# A minibinder against UreD

The target is the urease accessory protein UreD from Alphaproteobacteria, or possibly one domain of it. Its binding site consists mostly of β-strands, with nearby loops and a little of one helix. The binder is a 64-residue minibinder built from strands.

Target sequence: MVTTQACEKVYKASSGTATVTARVSAGPGAKLHWLPQETILFDRASLTRRLEADLDQSSEFIAVEAVLLGRQAMGEMMTHGLFRDRWRIRHGGRLVHAEELLLEGEVAALTAKTAVLAGQVAFATLLYIGPLSEALLPKIRAIAGESGGASEWQGKLVVRVAAADGFSLRKLLFPIISLLRNGAPVPKVWNL

Starting binder: GVRTVVERVYDEDDGDDYDVTYVSDDDDPDDDYRVVPYLYKNKDGKYKWAFAEIIDGEVKIHKA

All structures and outcomes here are computed, and none has been confirmed by experiment. Each design is made from, and compared with, the best design so far, called the template. Mutations always refer to the binder.

## The second strand, the C-terminus and position 47

D25W/A64L is predicted to bind far more loosely than the template, here the starting binder. In the template, binder D25 on the second strand forms a salt bridge with target R84, and the C-terminal A64 rests against target G149 and A150. The variant cannot be placed on the target with confidence, so its contacts are unknown. Either the lost charge or the added bulk could be responsible.

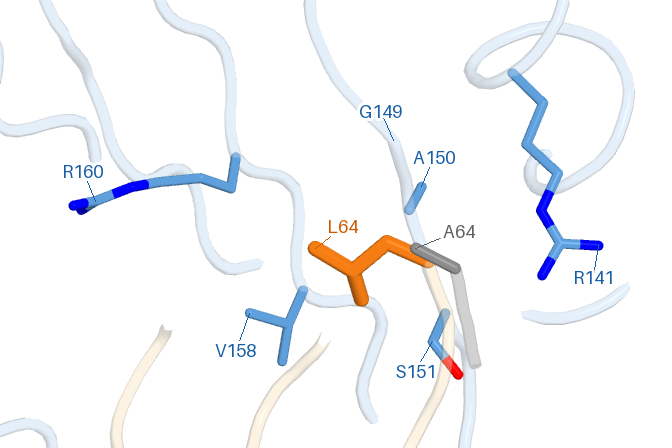
A64L near target G149, A150 and S151, with the old side chain in gray, the new one in orange and target residues in blue. Throughout, dashed lines are the polar contacts of just the one model drawn; a bond that most other predictions lack is treated as absent in the text.

With Y47F, the binder is expected to bind about as readily as before. Binder Y47, on the fourth strand, lies against T114 in a target loop. Phenylalanine keeps that contact and also reaches target A118, which suggests that the hydroxyl contributes little. The template is unchanged.

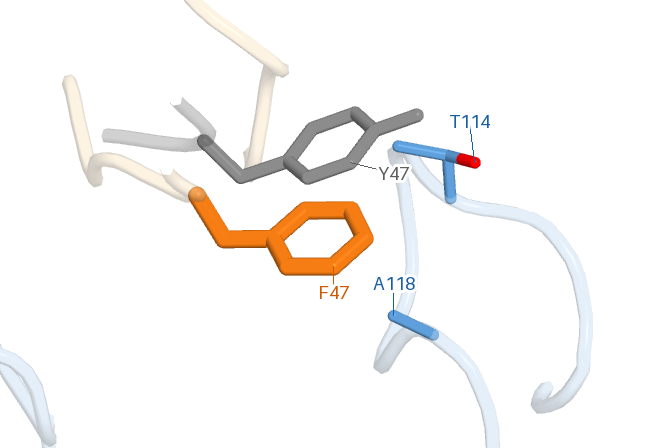
Y47F beside target T114 and A118.

D16N/Y38F/Y47W behaves as an improved binder in the model and becomes the template. Binder position 16 has no stable target contact as either residue, and position 38 gives up only a glancing touch on target A115. W47 covers target A115 as well as T114. A broader ring lying over these small loop residues is a plausible source of the gain, though the other mutations may share the credit.

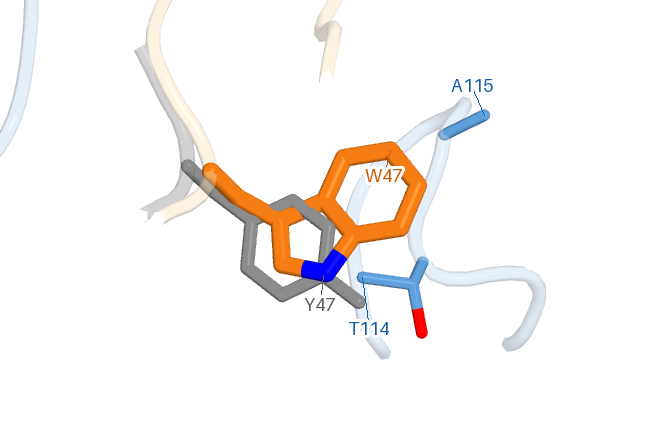
Y47W beside target T114 and A115.

## The target's charged strands and its glycine-rich patch

D25S/P37L/E53D will presumably bind far more weakly than the template, going by the prediction. Serine at binder position 25 only grazes target R84, where aspartate forms a salt bridge. On the third strand, L37 meets target E99 and R160 as proline does, and on the fourth, D53 keeps the hydrogen bond and packing with target W153. The broken ion pair is the most visible loss, but replacing proline may also alter the backbone.

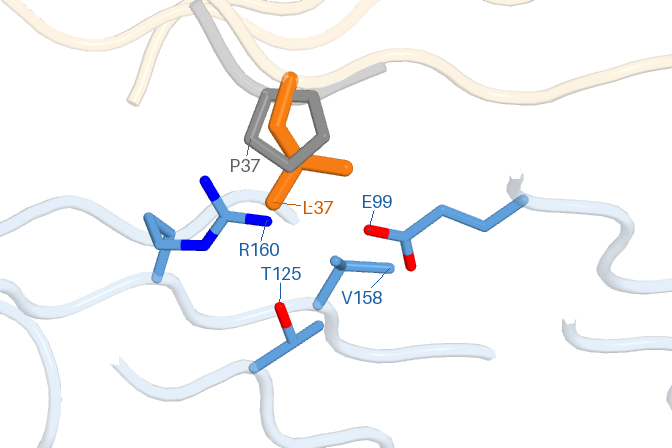
P37L among target E99, T125, V158 and R160.

In terms of predicted binding, V2Q/D30T is a step backward from the template. Binder V2, on the first strand, only brushes target R84 and L102, whereas glutamine settles against R84. Loop residue D30 pairs with target R90 and leans on target L95; threonine trades both for a backbone hydrogen bond to target R88. A neutral residue probably suits this arginine-rich surface less well, although the mutations are not separated.

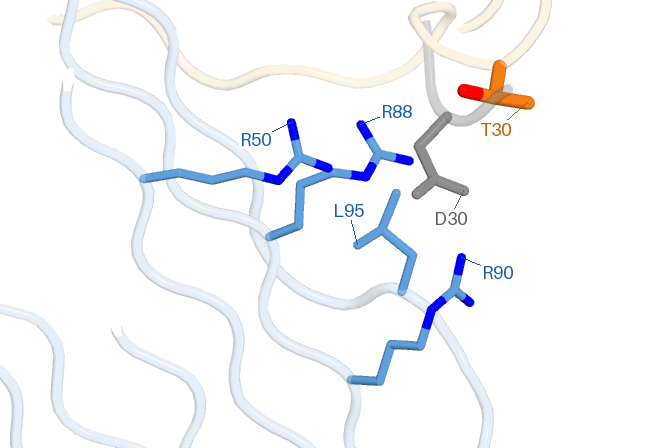
D30T near target R50, R88, R90 and L95.

W49N/F51G shows greatly reduced binding in the model. On the binder's fourth strand, W49 lies against target G148 and R160, while F51 spans target G149, A150, S151, W153, V158, V159 and R160. N49 hardly reaches the surface, and G51 offers just a backbone hydrogen bond to target S151. The binder's C-terminus also loses its hold on target G149 to S151. Glycines leave a flat surface that rings can cover closely, so removing both rings likely strips away much of the buried interface.

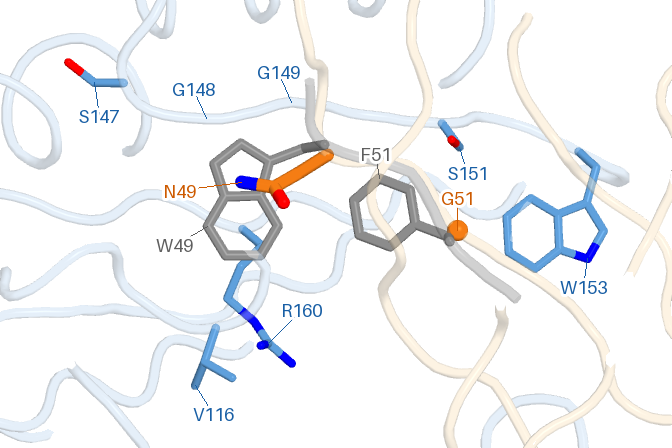
W49N and F51G near target G148, G149, S151, W153 and R160.

V2F is likely a looser binder than the template, according to the model. The ring rests on target R84 and L102, which valine only skims. Elsewhere, binder D28 exchanges its salt bridge with target R88 for one with R86, binder D30 loses target R90, and binder V23 leaves target E100. The added packing seems to come at the cost of disturbing neighboring contacts.

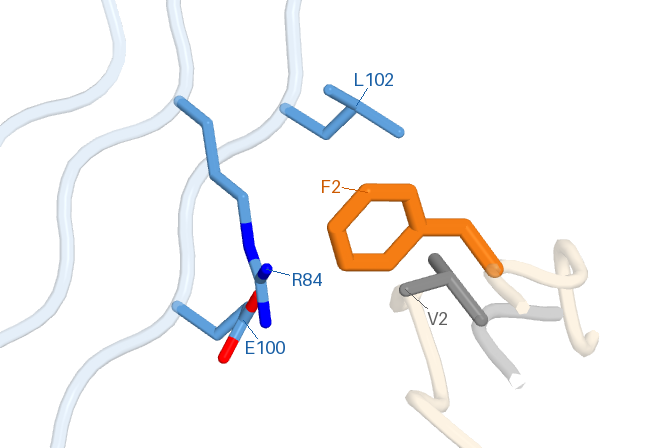
V2F beside target R84, E100 and L102.

With D30Y, the binder is predicted to bind the target less readily. Tyrosine lies against target R88 and makes a backbone hydrogen bond to it, but aspartate's contacts with target R90 and L95 disappear. Binder Y33 also leaves target V96, and binder D31 comes close to the like-charged target E100. This single mutation suggests that a ring is a poor substitute for a short acid among these arginines.

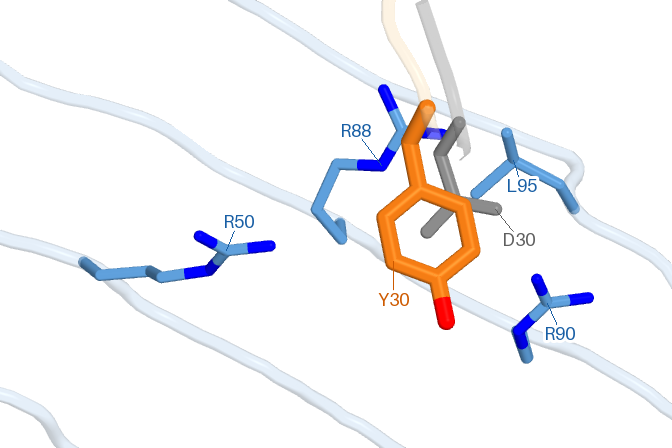
D30Y near target R50, R88, R90 and L95.

V2M/V35H/P37Y behaves as a severely compromised binder in the prediction. Binder M2 rests on target R84. H35 retains valine's packing on target H97 and W153 and its backbone pairing with target A98, and adds hydrogen bonds to H97, K156 and the A98 backbone. Y37 keeps proline's partners, reaches target T125 and V158, and hydrogen-bonds to target H97 and E99.

These added contacts do not explain the drop. One clue is that binder F51 loses target W153, so the larger side chains on the third strand may crowd the aromatic packing next door.

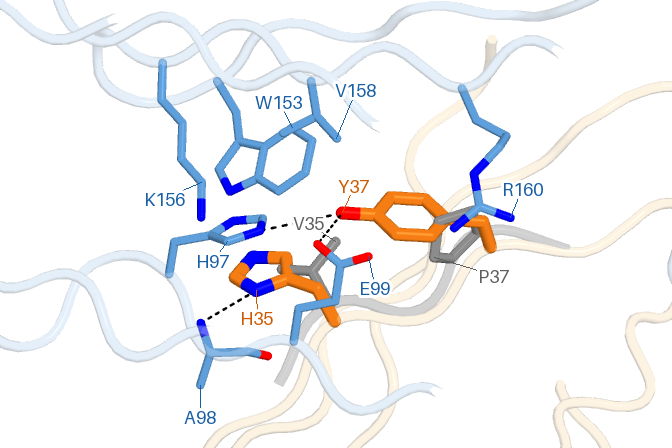
V35H and P37Y among target H97, A98, E99, W153, K156, V158 and R160.

D30E/F51E is expected to show weaker binding than the template. Binder E30 keeps the salt bridge with target R90 but leaves target L95. E51 forms a salt bridge with target R160 and still touches W153, yet gives up the ring's contacts with target G149 to S151, V158 and V159. An ion pair probably cannot replace that largely nonpolar packing, though D30E may contribute to the loss.

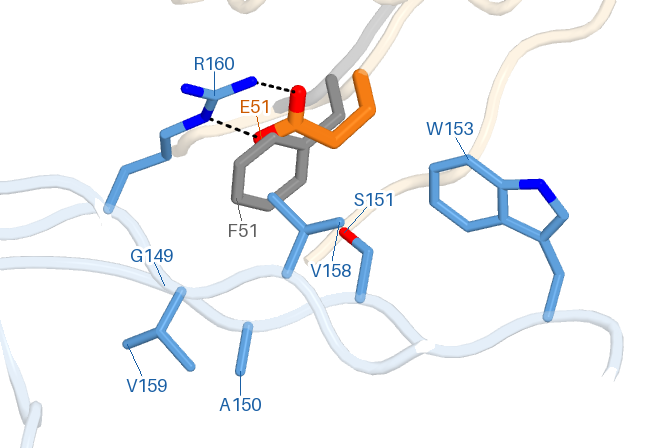
F51E near target G149, A150, S151, W153, V158 and R160.

## The first strand and the surface around target A150

In terms of modelled binding, V6S is an improvement over the template, and it is carried forward. Neither valine nor serine at this first-strand position has a stable contact with the target. The contacts offer no explanation, and an effect on the binder's own fold is only a possibility.

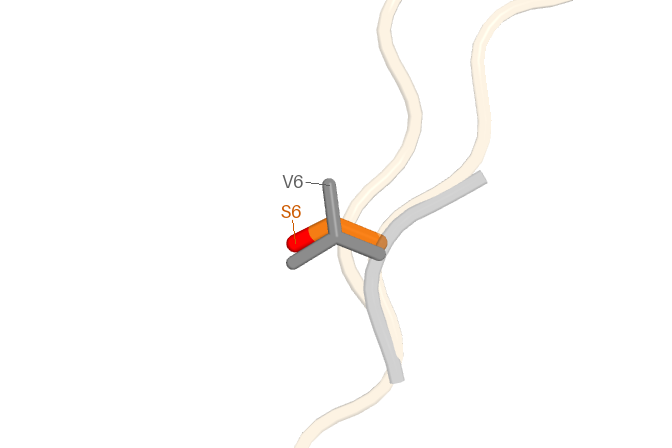
V6S, with no target residue close enough to be drawn.

F51W shows reduced binding in the prediction. Tryptophan keeps most of phenylalanine's partners but loses target R160. Binder A64 slips off target A150 and binder D30 off target R88, while new contacts appear elsewhere, including binder L39 on target V116. The larger ring may fit the space less exactly and shift its neighbors.

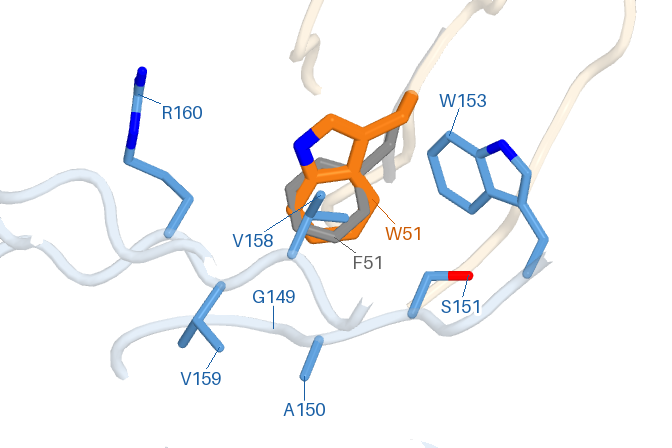
F51W near target G149, A150, S151, W153, V158 and R160.

E7K/A64V is predicted to bind more tightly than the template and replaces it. Binder position 7, on the first strand, has no lasting target contact with either charge. V64 sits on target G149 and A150 as alanine does, and binder V23 loses target L102. Valine may cover the flat patch more fully, or the charge reversal may help indirectly; the contacts cannot decide between these.

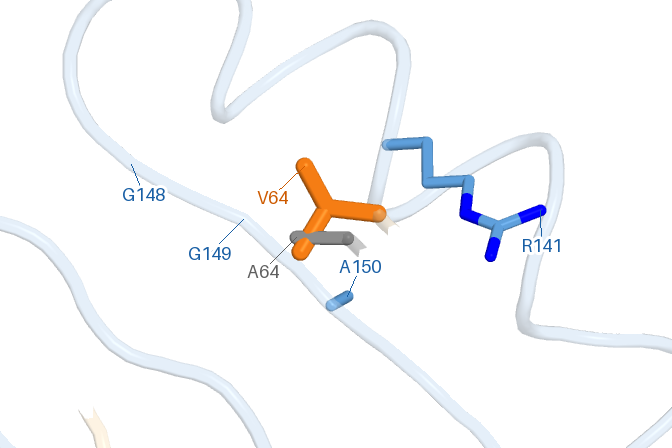
A64V near target R141, G148, G149 and A150.

## Around target W153, R88 and R160

With E53A, the binder is expected to bind less readily. Binder E53 both lies against target W153 and hydrogen-bonds to it, whereas alanine scarcely reaches it. Binder D30 also loses the salt bridge it makes with target R88 in the current template. The exposed indole appears to favor a partner that can reach it and accept a hydrogen bond.

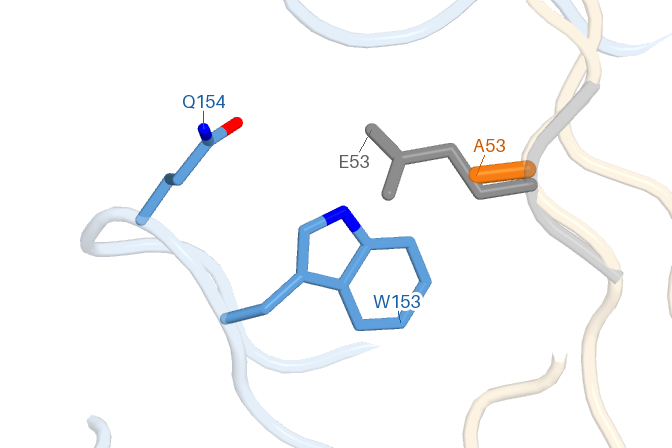
E53A beside target W153 and Q154.

D30E/R34F/E53D behaves as a compromised binder in the model. Binder E30 leaves target R90 and L95 and forms salt bridges with target R50, R86 and R88. On the third strand, R34 pairs with target E100, despite lying near the like-charged target R88; F34 replaces that pairing with packing on target A98 to E100. D53 keeps its hold on target W153.

Binder D25 and D28 also lose their salt bridges with target R84 and R88, respectively, and binder D31 approaches target E100. The rearranged charge network may be less favorable overall, but no single mutation can be blamed.

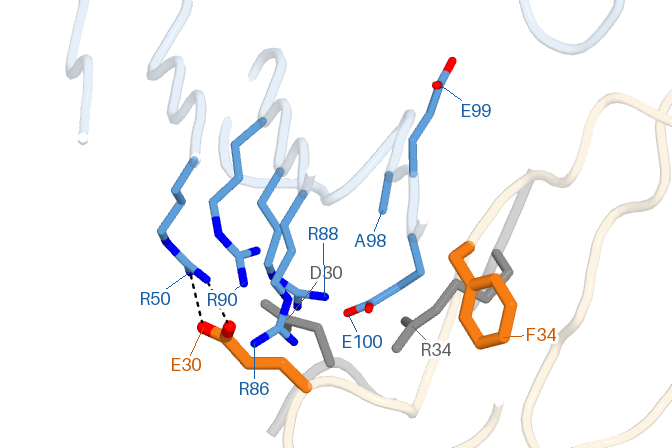
D30E and R34F among target R50, R86, R88, R90, A98, E99 and E100.

F51S will presumably bind more weakly than the template, the model indicates. Serine touches target W153 and hydrogen-bonds to target R160, but the rest of the ring's packing is gone, and binder W49 leaves target G148. As with glutamate, a polar link to R160 seems too little to make up for the uncovered surface.

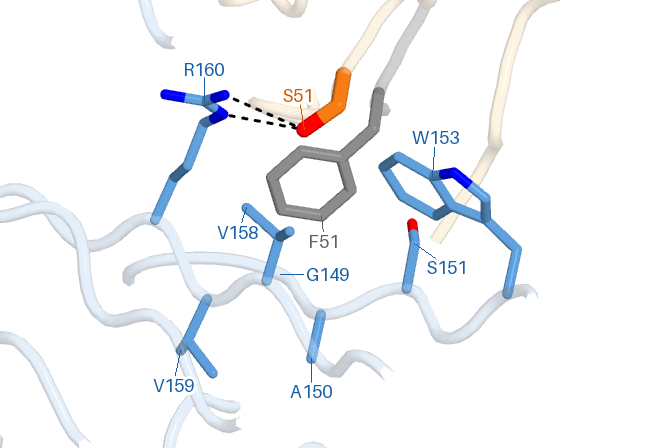
F51S near target G149, A150, S151, W153, V158 and R160.

In terms of predicted binding, D30Y/W49L is a step backward. Binder Y30 touches target R90 and L95 and hydrogen-bonds to R90, but cannot form aspartate's salt bridges. L49 keeps target G148 and R160 and adds V116 and G149, while binder P37 leaves target E99 and R160 and binder W47 leaves target T114. D30Y is already unfavorable alone on an earlier template, so the effect of leucine remains unclear.

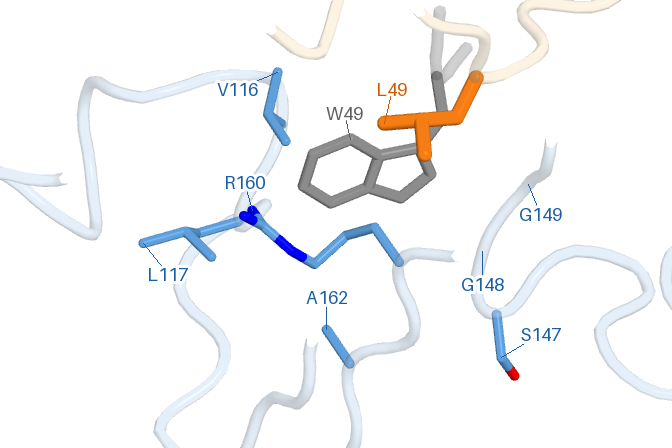
W49L near target V116, L117, G148, G149 and R160.

F51L shows reduced binding in the model. Leucine holds on to target A150, S151 and V158 but no longer packs against G149, W153, V159 or R160. Hydrophobicity alone is apparently insufficient. With smaller, polar and larger replacements all faring worse, phenylalanine's size and flat shape seem the best match tried.

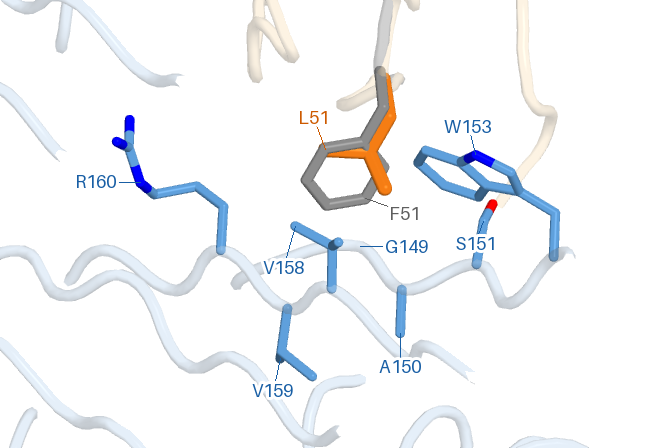
F51L near target G149, A150, S151, W153, V158 and R160.

## The resulting complex

The best design carries V6S/E7K/D16N/Y38F/Y47W/A64V. It is predicted to bind far better than the starting binder, and its interface is modelled with confidence.

Final binder: GVRTVSKRVYDEDDGNDYDVTYVSDDDDPDDDYRVVPFLYKNKDGKWKWAFAEIIDGEVKIHKV

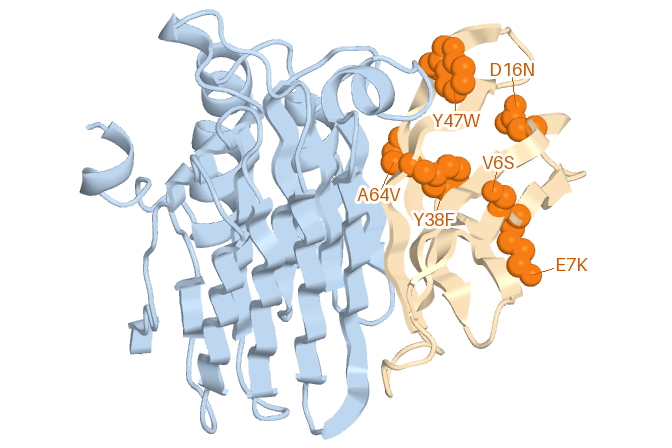
The whole final complex, with the target in pale blue, the binder in pale orange and the side chains that differ from the start as orange spheres.

## What UreD wants from a binder

The predictions favor aromatic cover from the binder's fourth strand. The clearest requirement is phenylalanine at 51, spanning the target's G149 to S151 stretch, W153 and V158 to R160. Binder W49 over target G148 and W47 over target T114 and A115 extend that cover, though neither is tested alone. Binder position 53 favors a hydrogen-bond acceptor that reaches target W153, and valine at 64 suits the flat surface at target G149 and A150.

On the target's charged strands, the favored designs keep aspartates at binder positions 25, 28 and 30, facing target R84, R88 and R90, and binder R34 opposite target E100. They also keep compact V35 and P37 on the third strand, where V35 pairs through its backbone with target A98. Serine at binder position 6 helps without any stable target contact.

The predictions argue against replacing F51, trimming E53 to alanine, or putting an aromatic ring at binder position 2 or 30. Combinations that remove D25 or enlarge position 37 fare especially poorly. Extra contacts are no guarantee of a predicted gain here, particularly when they displace existing salt bridges or aromatic packing.